User: The target is ribonuclease VapC, from Archaea: MHCLGANALIDYLEGEPKIATFLEETDRRPLFASTIALHEVFVGAARLRGRSGVADARSDLDWVEPLELSPGGAAEAAVIDAELRDAGTPIGAMDTIIAGTVRDAGATLVTADGHFDAVRDLDVRRYR

The starting antibody Fv, numbered sequentially along each chain: VH: EVQLVESGGGLVQPGGSLKLSCAASGFSFLFSKMNWVRQAPGKGLEWVARILDKFKKYDTYYADSVKDRFTISRDDSKNTAYLQMNNLKTEDTAVYYCARFNDLFKGPGFYWGQGTLVTVSS VL: QTVVTQEPSLTVSPGGTVTLTCGSSTGAITTDDSANWVQQKPGQAPRGLIGSTSRRVSGTPARFSGSLLGGKAALTLSGVQPEDEAEYYCLLIGDSYAVFGGGTKLTVL

The two are predicted to dock like this:
């Protein structure tokens, strides 16, 4: 189960070659994304063209299955936050929620962001 | 050094068929929505057909003037788009361009080929 | 079916400023639309200039700018050069459609 991070989604939308290579080589379907990662993409789309930008982003990403924040994911995100604070390697609140959602689901996070390497017991696939 | 190179144009009689090809390089073809645009002699640009990417299930769309006669397709392993043109009419005479349009997120990369001439004449 | 309307021709002096407009038969063009501008010189393939209403395509000179103006898309050339003499097409794009305007022939005298 692969869960695309926000930068993977943005890179797809922008046509970044490294995410293209990953998506061509990966047979697993469907691909997922945390609703928090989707929110980050939609913020960018809204800044460019308001509601229509968000509608276009949703249409372009309709092949991605949303992975919603559950109580289990929220609890896992809280545990991750405590672990990272104890280790002296905090990450942003939104990234902690993404990590919690993915770790709770037992999924692999597909990302270009090295922050997530600090998260224990999180499967991370760095495509670039 | 983005390139779109069209081929397969030529002279054909009314009722005939041609298949055009568009070989692409220098950008992510896999994620691109591809288009055919034509220009009749002395006329403006007319959009013909569009094919979405693999993740959008390769959905296709056509101008009313070519619907049911033309079929757009693609082969991602060859970075190539195609236009199968059947039951050709004299009004289909045009230069046919392959294009990737500028999308919201795919940046300002508006790419066009040099075109291939299709002449439909008795 | 959507009709995109442009001025058939415009004339501008070198160094001058000109604005080309693009209207849609379905209503005002807003930030919710994807209005685009394409340049074509005689005997040449089309070249994209502006996408998403105002975003310059890579290689588009800074003298070209895109905007919305009174419910229409607008292409403004400031400091026009002789090589800007060309035909300019407005293009409206969605997933299921694309519609070109009739084009504006810009003459630089």
């Amino acid at each position: 189960m692969h869960c695309l991070g926000a930068n993977a989604l943005i890179d797809y939308l922008e046509g970044e070659p490294k995410i293209a290579t990953f998506l061509e080589e990966t047979d697993r379907r469907p691909l997922f994304a945390s609703t928090i990662a989707l929110h980050e993409v939609f913020v960018g789309a809204a800044r460019l063209r308001g509601r229509s930008g968000v509608a276009d982003a949703r249409s372009d990403l309709d092949w991605v299955e949303p992975l919603e924040l559950s109580p289990g994911g929220a609890a896992e995100a809280a545990v991750i936050d405590a672990e990272l604070r104890d280790a002296g390697t905090p990450i942003g609140a939104m990234d902690t929620i993404i990590a919690g959602t993915v770790r709770d689901a037992g999924a692999t996070l597909v990302t270009a962001d090295g922050h997530f390497d600090a998260v224990r017991d999180l499967d991370v696939r760095r495509y670039r | 050094e983005v390139q779109l190179v069209e081929s397969g144009g030529g002279l054909v009689q009314p009722g005939g068929s041609l298949k055009l090809s568009c070989a692409a390089s220098g950008f992510s073809f896999l994620f691109s929505k591809m288009n055919w645009v034509r220009q009749a002699p002395g006329k403006g640009l007319e959009w013909v057909a569009r094919i979405l990417d693999k993740f959008k299930k390769y959905d296709t769309y056509y101008a009313d003037s070519v619907k049911d006669r033309f079929t757009i397709s693609r082969d991602d392993s060859k970075n190539t788009a195609y236009l199968q043109m059947n039951n050709l009419k004299t009004e289909d005479t045009a230069v046919y361009y392959c294009a990737r349009f500028n999308d919201l997120f795919k940046g300002p990369g508006f790419y066009w080929g040099q075109g291939t001439l299709v002449t439909v004449s008795s | 079916q959507t009709v995109v309307t442009q001025e058939p021709s415009l004339t501008v002096s070198p160094g001058g400023t000109v604005t080309l407009t693009c209207g849609s038969s379905t209503g005002a063009i807003t930030t919710d639309d994807s209005a685009n501008w394409v340049q074509q010189k005689p005997g040449q393939a089309p070249r994209g200039l502006i996408g998403s209403t105002s975003r310059r395509v890579s290689g588009t000179p800074a003298r070209f700018s895109g905007s919305l103006l009174g419910g229409k898309a607008a292409l403004t050339l400031s400091g026009v050069q002789p090589e800007d003499e060309a035909e300019y097409y407005c293009l409206l794009i969605g997933d299921s459609y694309a519609v070109f305007g009739g084009g504006t022939k810009l003459t630089v005298l």

All structures and binding outcomes here are computed rather than measured.

Does VH Lys33 to His impair binding to the target?

Advisor: Yes, predicted binding is impaired, so the parent sequence stays. This CDR-H1 mutation replaces a long, positive side chain with a mostly neutral ring. Neither version has a reliable pose, so contacts cannot explain the loss.

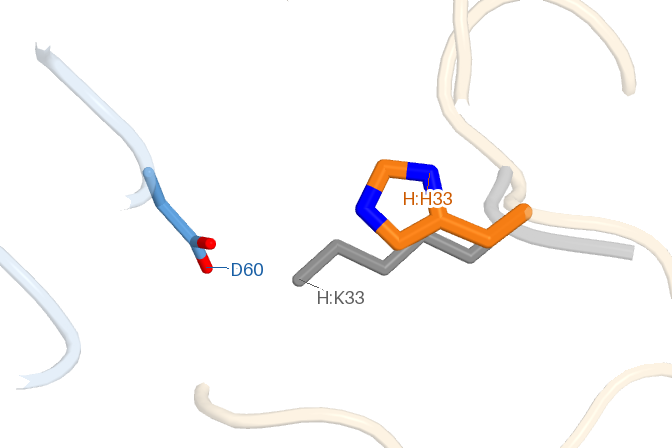
VH Lys33 to His near target Asp60, with the old side chain gray, the new one orange and target residues blue. Dashes in these pictures mark polar contacts in a single prediction; some don't hold up in repeat predictions, and the text doesn't count them.

User: Should I expect VH Asp53 to Leu to boost binding?

Advisor: No, expect a decline, and Asp53 is kept. Leucine removes a charge and hydrogen-bond acceptors from CDR-H2. That may matter, but both poses are uncertain.

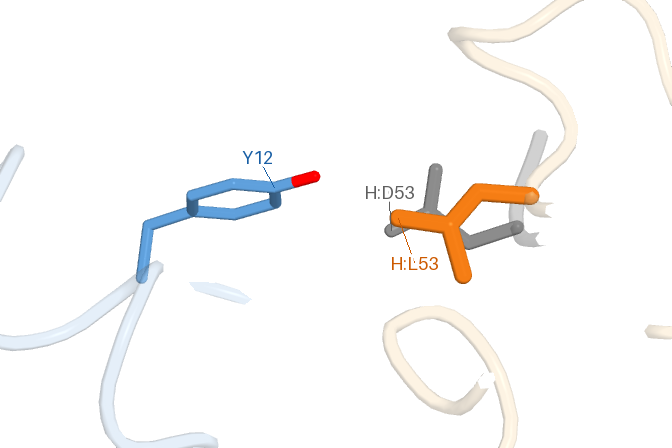
VH Asp53 to Leu near target Tyr12.

User: Describe the predicted effect of VH Phe105 to Gln.

Advisor: Decline. The poses remain unsettled, so I can only infer that this CDR-H3 position prefers a hydrophobic ring to a polar amide. Phe105 stays.

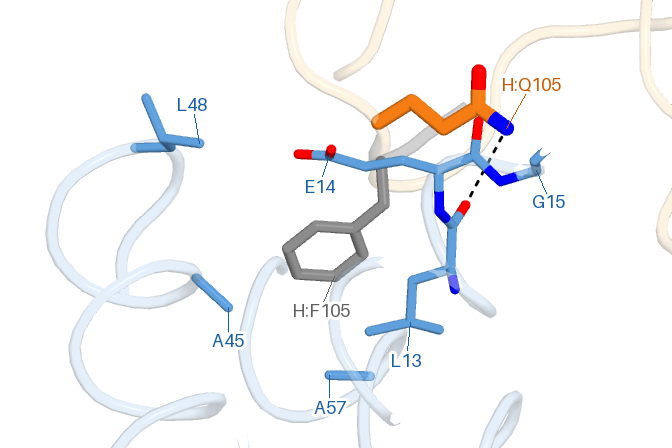
VH Phe105 to Gln, with target Leu13, Glu14, Ala45 and Leu48.

User: Tell me plainly whether VH Phe31 to Trp helps or harms binding.

Advisor: It harms predicted binding and is dropped. The larger ring could be harder to accommodate in CDR-H1, though no dependable pose shows a clash.

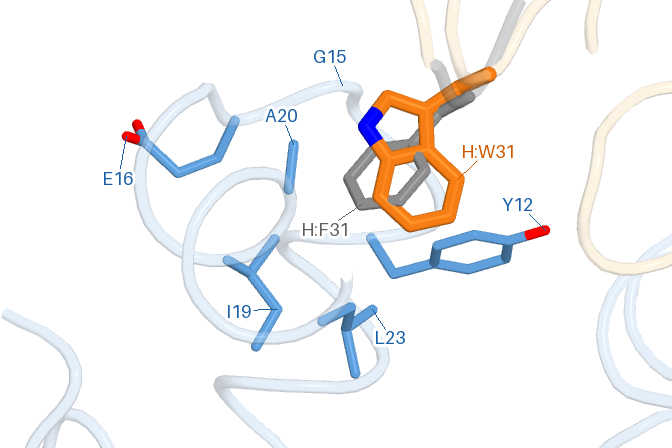
VH Phe31 to Trp, with target Tyr12, Gly15, Ile19 and Ala20.

User: Does VH Leu30 to Gly, together with VL Asp32 to Leu, gain or lose affinity?

Advisor: It loses predicted affinity, so neither mutation is kept. CDR-H1 gives up a hydrophobic side chain while CDR-L1 gives up a charge. With no trustworthy contacts and both changed at once, neither can be singled out.

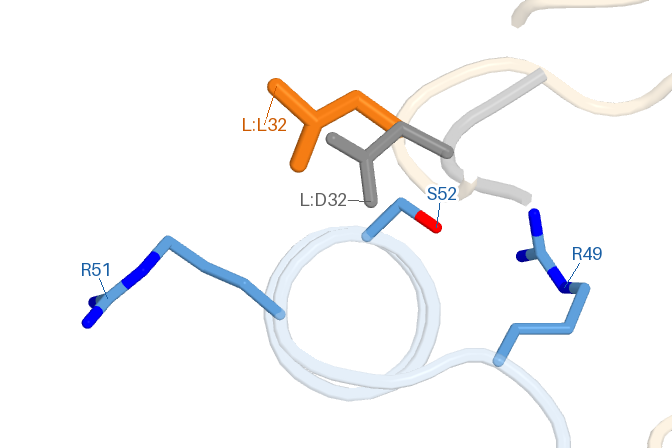
VL Asp32 to Leu, with target Arg49, Arg51 and Ser52.

User: Should I expect VH Asp53 to Pro with VL Asp33 to Ile to leave binding intact, or change it?

Advisor: Expect a change for the worse, and the parent sequence stands. CDR-H2 and CDR-L1 each lose a carboxylate, and proline restricts the backbone. The poses are too uncertain to show which change matters.

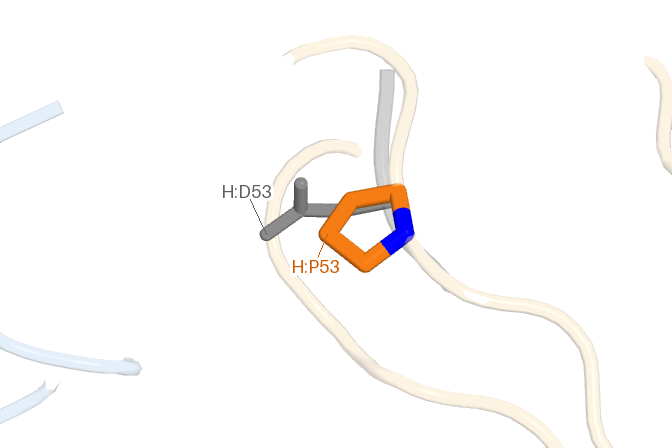
VH Asp53 to Pro, with the old binder laid onto the new pose and no target residue close enough to draw.

User: Does VH Phe55 to Lys impair binding?

Advisor: Yes, modelled binding is impaired, so Phe55 remains. A flexible, positive side chain replaces an aromatic ring in CDR-H2, with no reliable contacts to explain the result.

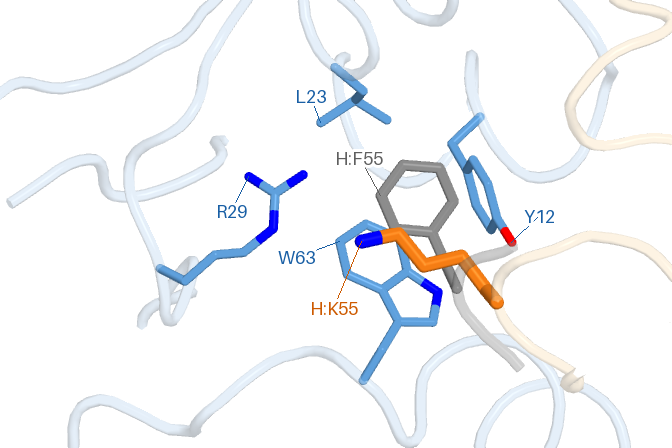
VH Phe55 to Lys, with target Tyr12, Leu23, Arg29 and Trp63.

User: Should I expect VH Ser28 to Pro with VH Phe31 to Trp to boost binding?

Advisor: No, expect a decline, and both are dropped. Trp31 is already unfavorable alone, and adding a rigid proline to CDR-H1 does not rescue it. The binder's placement is still unresolved.

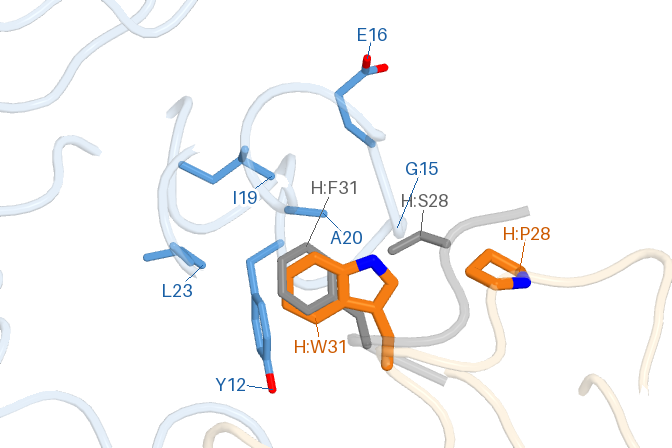
VH Ser28 to Pro and VH Phe31 to Trp, with target Tyr12, Gly15, Glu16 and Ala20.

User: Describe the predicted effect of VH Phe55 to Glu.

Advisor: None. It fares about the same as the parent sequence, which stays. Since glutamate is tolerated, losing the ring seems insufficient to explain the lysine result. Charge may contribute, but no firm pose supports that.

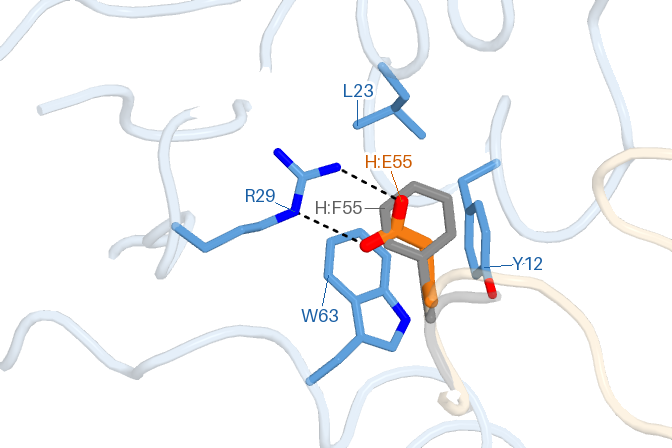
VH Phe55 to Glu, with target Tyr12, Leu23, Arg29 and Trp63.

User: Tell me plainly whether VH Phe55 to Thr helps or harms binding.

Advisor: It is predicted to harm it, so Phe55 is retained. Short, branched threonine may offer neither the ring's surface nor whatever compensates in glutamate. Without dependable contacts, that remains a guess.

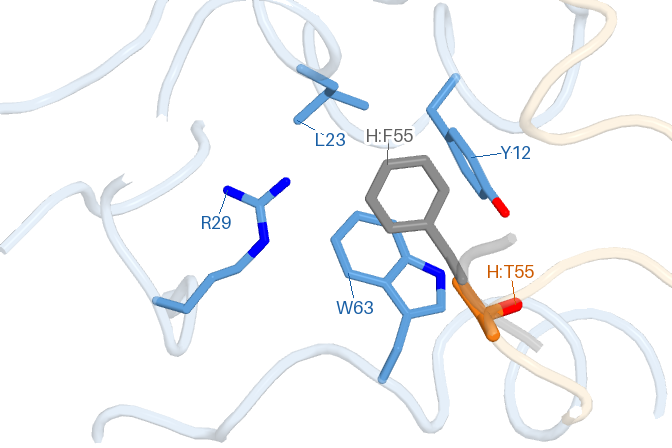
VH Phe55 to Thr, with target Tyr12, Leu23, Arg29 and Trp63.

User: Does the variant with VH Phe31 to Gly and VH Lys33 to Ser gain or lose affinity?

Advisor: It loses computed affinity and is set aside. This step strips a ring and a positive charge from CDR-H1. Either loss could matter, and the uncertain poses cannot separate them.

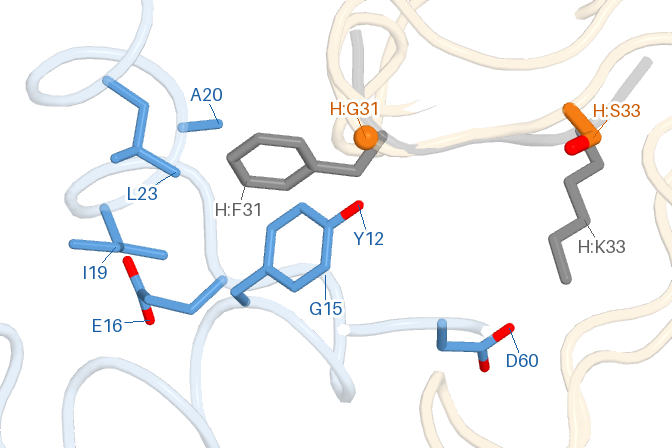
VH Phe31 to Gly and VH Lys33 to Ser, with target Tyr12, Ile19, Leu23 and Asp60.

User: Should I expect VL Asp32 to Glu to leave binding intact, or change it?

Advisor: Expect a change for the better. Asp32 has no reliable contacts to compare, but the variant has a credible pose. In CDR-L1, the backbone of Glu32 hydrogen-bonds to target Arg49 and Ser52. Its side chain hydrogen-bonds to target Ser52 and the backbone of Arg51, and it rests against both residues.

The charge is unchanged, so the gain plausibly comes from reach: one extra methylene may bring the carboxylate to these donors where a target loop enters a helix. Glu32 joins the parent sequence.

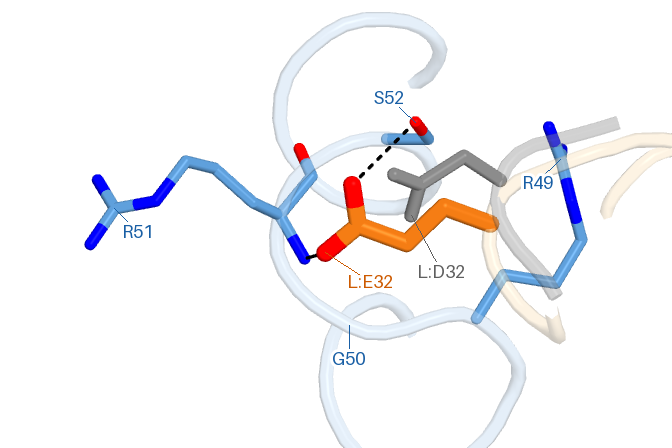
VL Asp32 to Glu, with target Arg49, Gly50, Arg51 and Ser52.

User: Does VH Leu104 to Trp impair binding?

Advisor: No, it greatly improves predicted binding. In CDR-H3, Leu104 lies against target Arg49, whereas Trp104 contacts target Leu13, Asp56 and Ala57. The broad indole spans two helical stretches and probably buries more nonpolar surface than leucine can. Trp104 is carried forward.

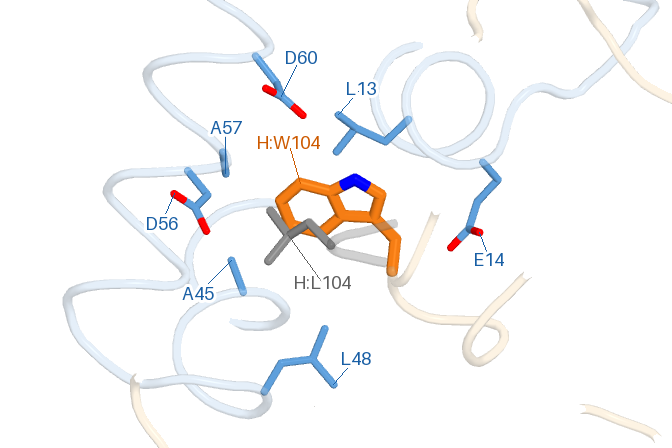
VH Leu104 to Trp, with the old binder laid onto the new pose, near target Leu13, Asp56 and Ala57.

User: Should I expect VH Phe31 to Ile with VL Asp95 to Arg to boost binding?

Advisor: Yes, a boost is predicted, and both enter the parent sequence. In CDR-L3, Asp95 sits near the like charge of target Asp56. Arg95 instead forms a salt bridge with it and touches target Ser59. In CDR-H1, the smaller Ile31 keeps the ring's contacts with target Tyr12, Gly15 and Ala20, but loses Ile19 and Leu23.

Elsewhere, VH Arg100 gains a hydrogen bond to the backbone of target Glu14, and VL Ser34 meets target Arg49. VH Ser28 loses contact with target Gly15, and VH Lys33 loses its salt bridge to target Asp60. Turning repulsion into attraction is a plausible reason for the gain, but this step isolates neither mutation.

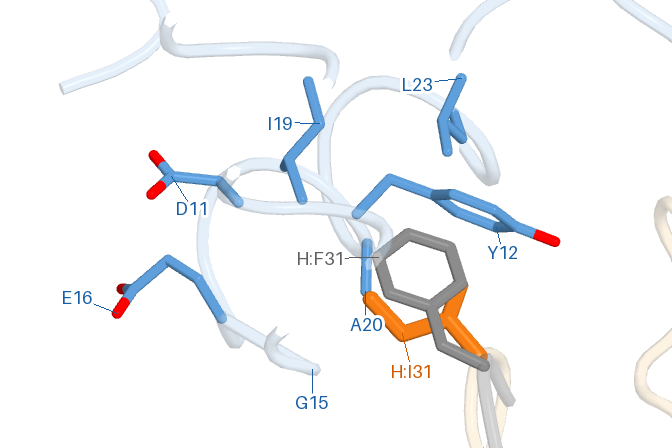
VH Phe31 to Ile, with target Tyr12, Gly15, Ile19, Ala20 and Leu23.

User: Describe the predicted effect of VL Ser34 to Arg.

Advisor: None. It fares about the same, so Ser34 stays in CDR-L1. Both side chains touch target Arg49, but arginine brings a like charge close to it. VL Ser52 gains a hydrogen bond to that same residue, while VL Glu32 loses its backbone bond to it. These changes may roughly cancel.

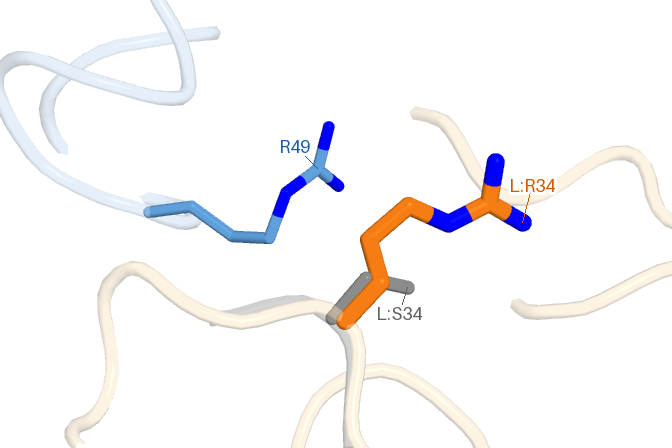
VL Ser34 to Arg near target Arg49.

User: Which design is best overall?

Advisor: The one carrying VH Phe31 to Ile, VH Leu104 to Trp, VL Asp32 to Glu and VL Asp95 to Arg. It is predicted to bind far better than the start, with a confidently modelled interface.

Its sequence is: VH: EVQLVESGGGLVQPGGSLKLSCAASGFSFLISKMNWVRQAPGKGLEWVARILDKFKKYDTYYADSVKDRFTISRDDSKNTAYLQMNNLKTEDTAVYYCARFNDWFKGPGFYWGQGTLVTVSS VL: QTVVTQEPSLTVSPGGTVTLTCGSSTGAITTEDSANWVQQKPGQAPRGLIGSTSRRVSGTPARFSGSLLGGKAALTLSGVQPEDEAEYYCLLIGRSYAVFGGGTKLTVL

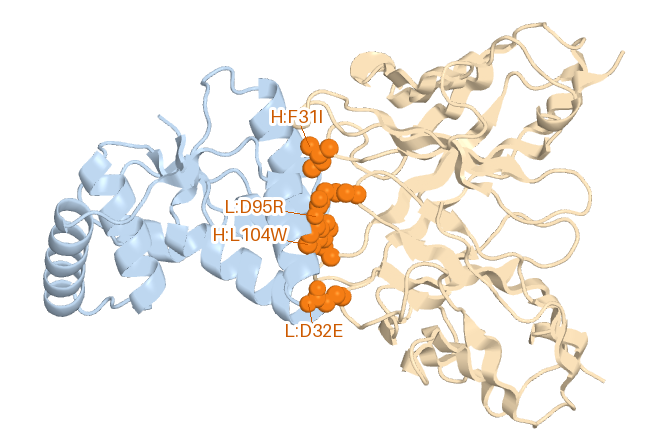
The whole final complex, with the target pale blue, the binder pale orange and side chains that differ from the start as orange spheres.

User: What does this target want from a binder?

Advisor: The predictions favor large aromatics in CDR-H3: VH Trp104 against target Leu13, Asp56 and Ala57, and VH Phe105 against target Ile10, Leu13, Val41, Gly44 and Ala45. Around them, VH Arg100, Asn102 and Lys106 hydrogen-bond to target Leu13 or Glu14.

Target Tyr12 is surrounded by hydrophobic VH Ile31 and Phe55 and hydrogen-bonded by VH Asp53, while VH Leu30 covers target Ala20 and Glu24. Among charged residues, the models favor the longer acid at VL Glu32 near target Arg51 and Ser52, and pair VL Arg95 with target Asp56 and VH Lys56 with target Asp62.

They disfavor Trp31, His33, Leu53, Lys55, Thr55 and Gln105 in VH, although those comparisons lack reliable poses. They also suggest avoiding an acid beside target Asp56, and show no benefit from arginine at VL position 34.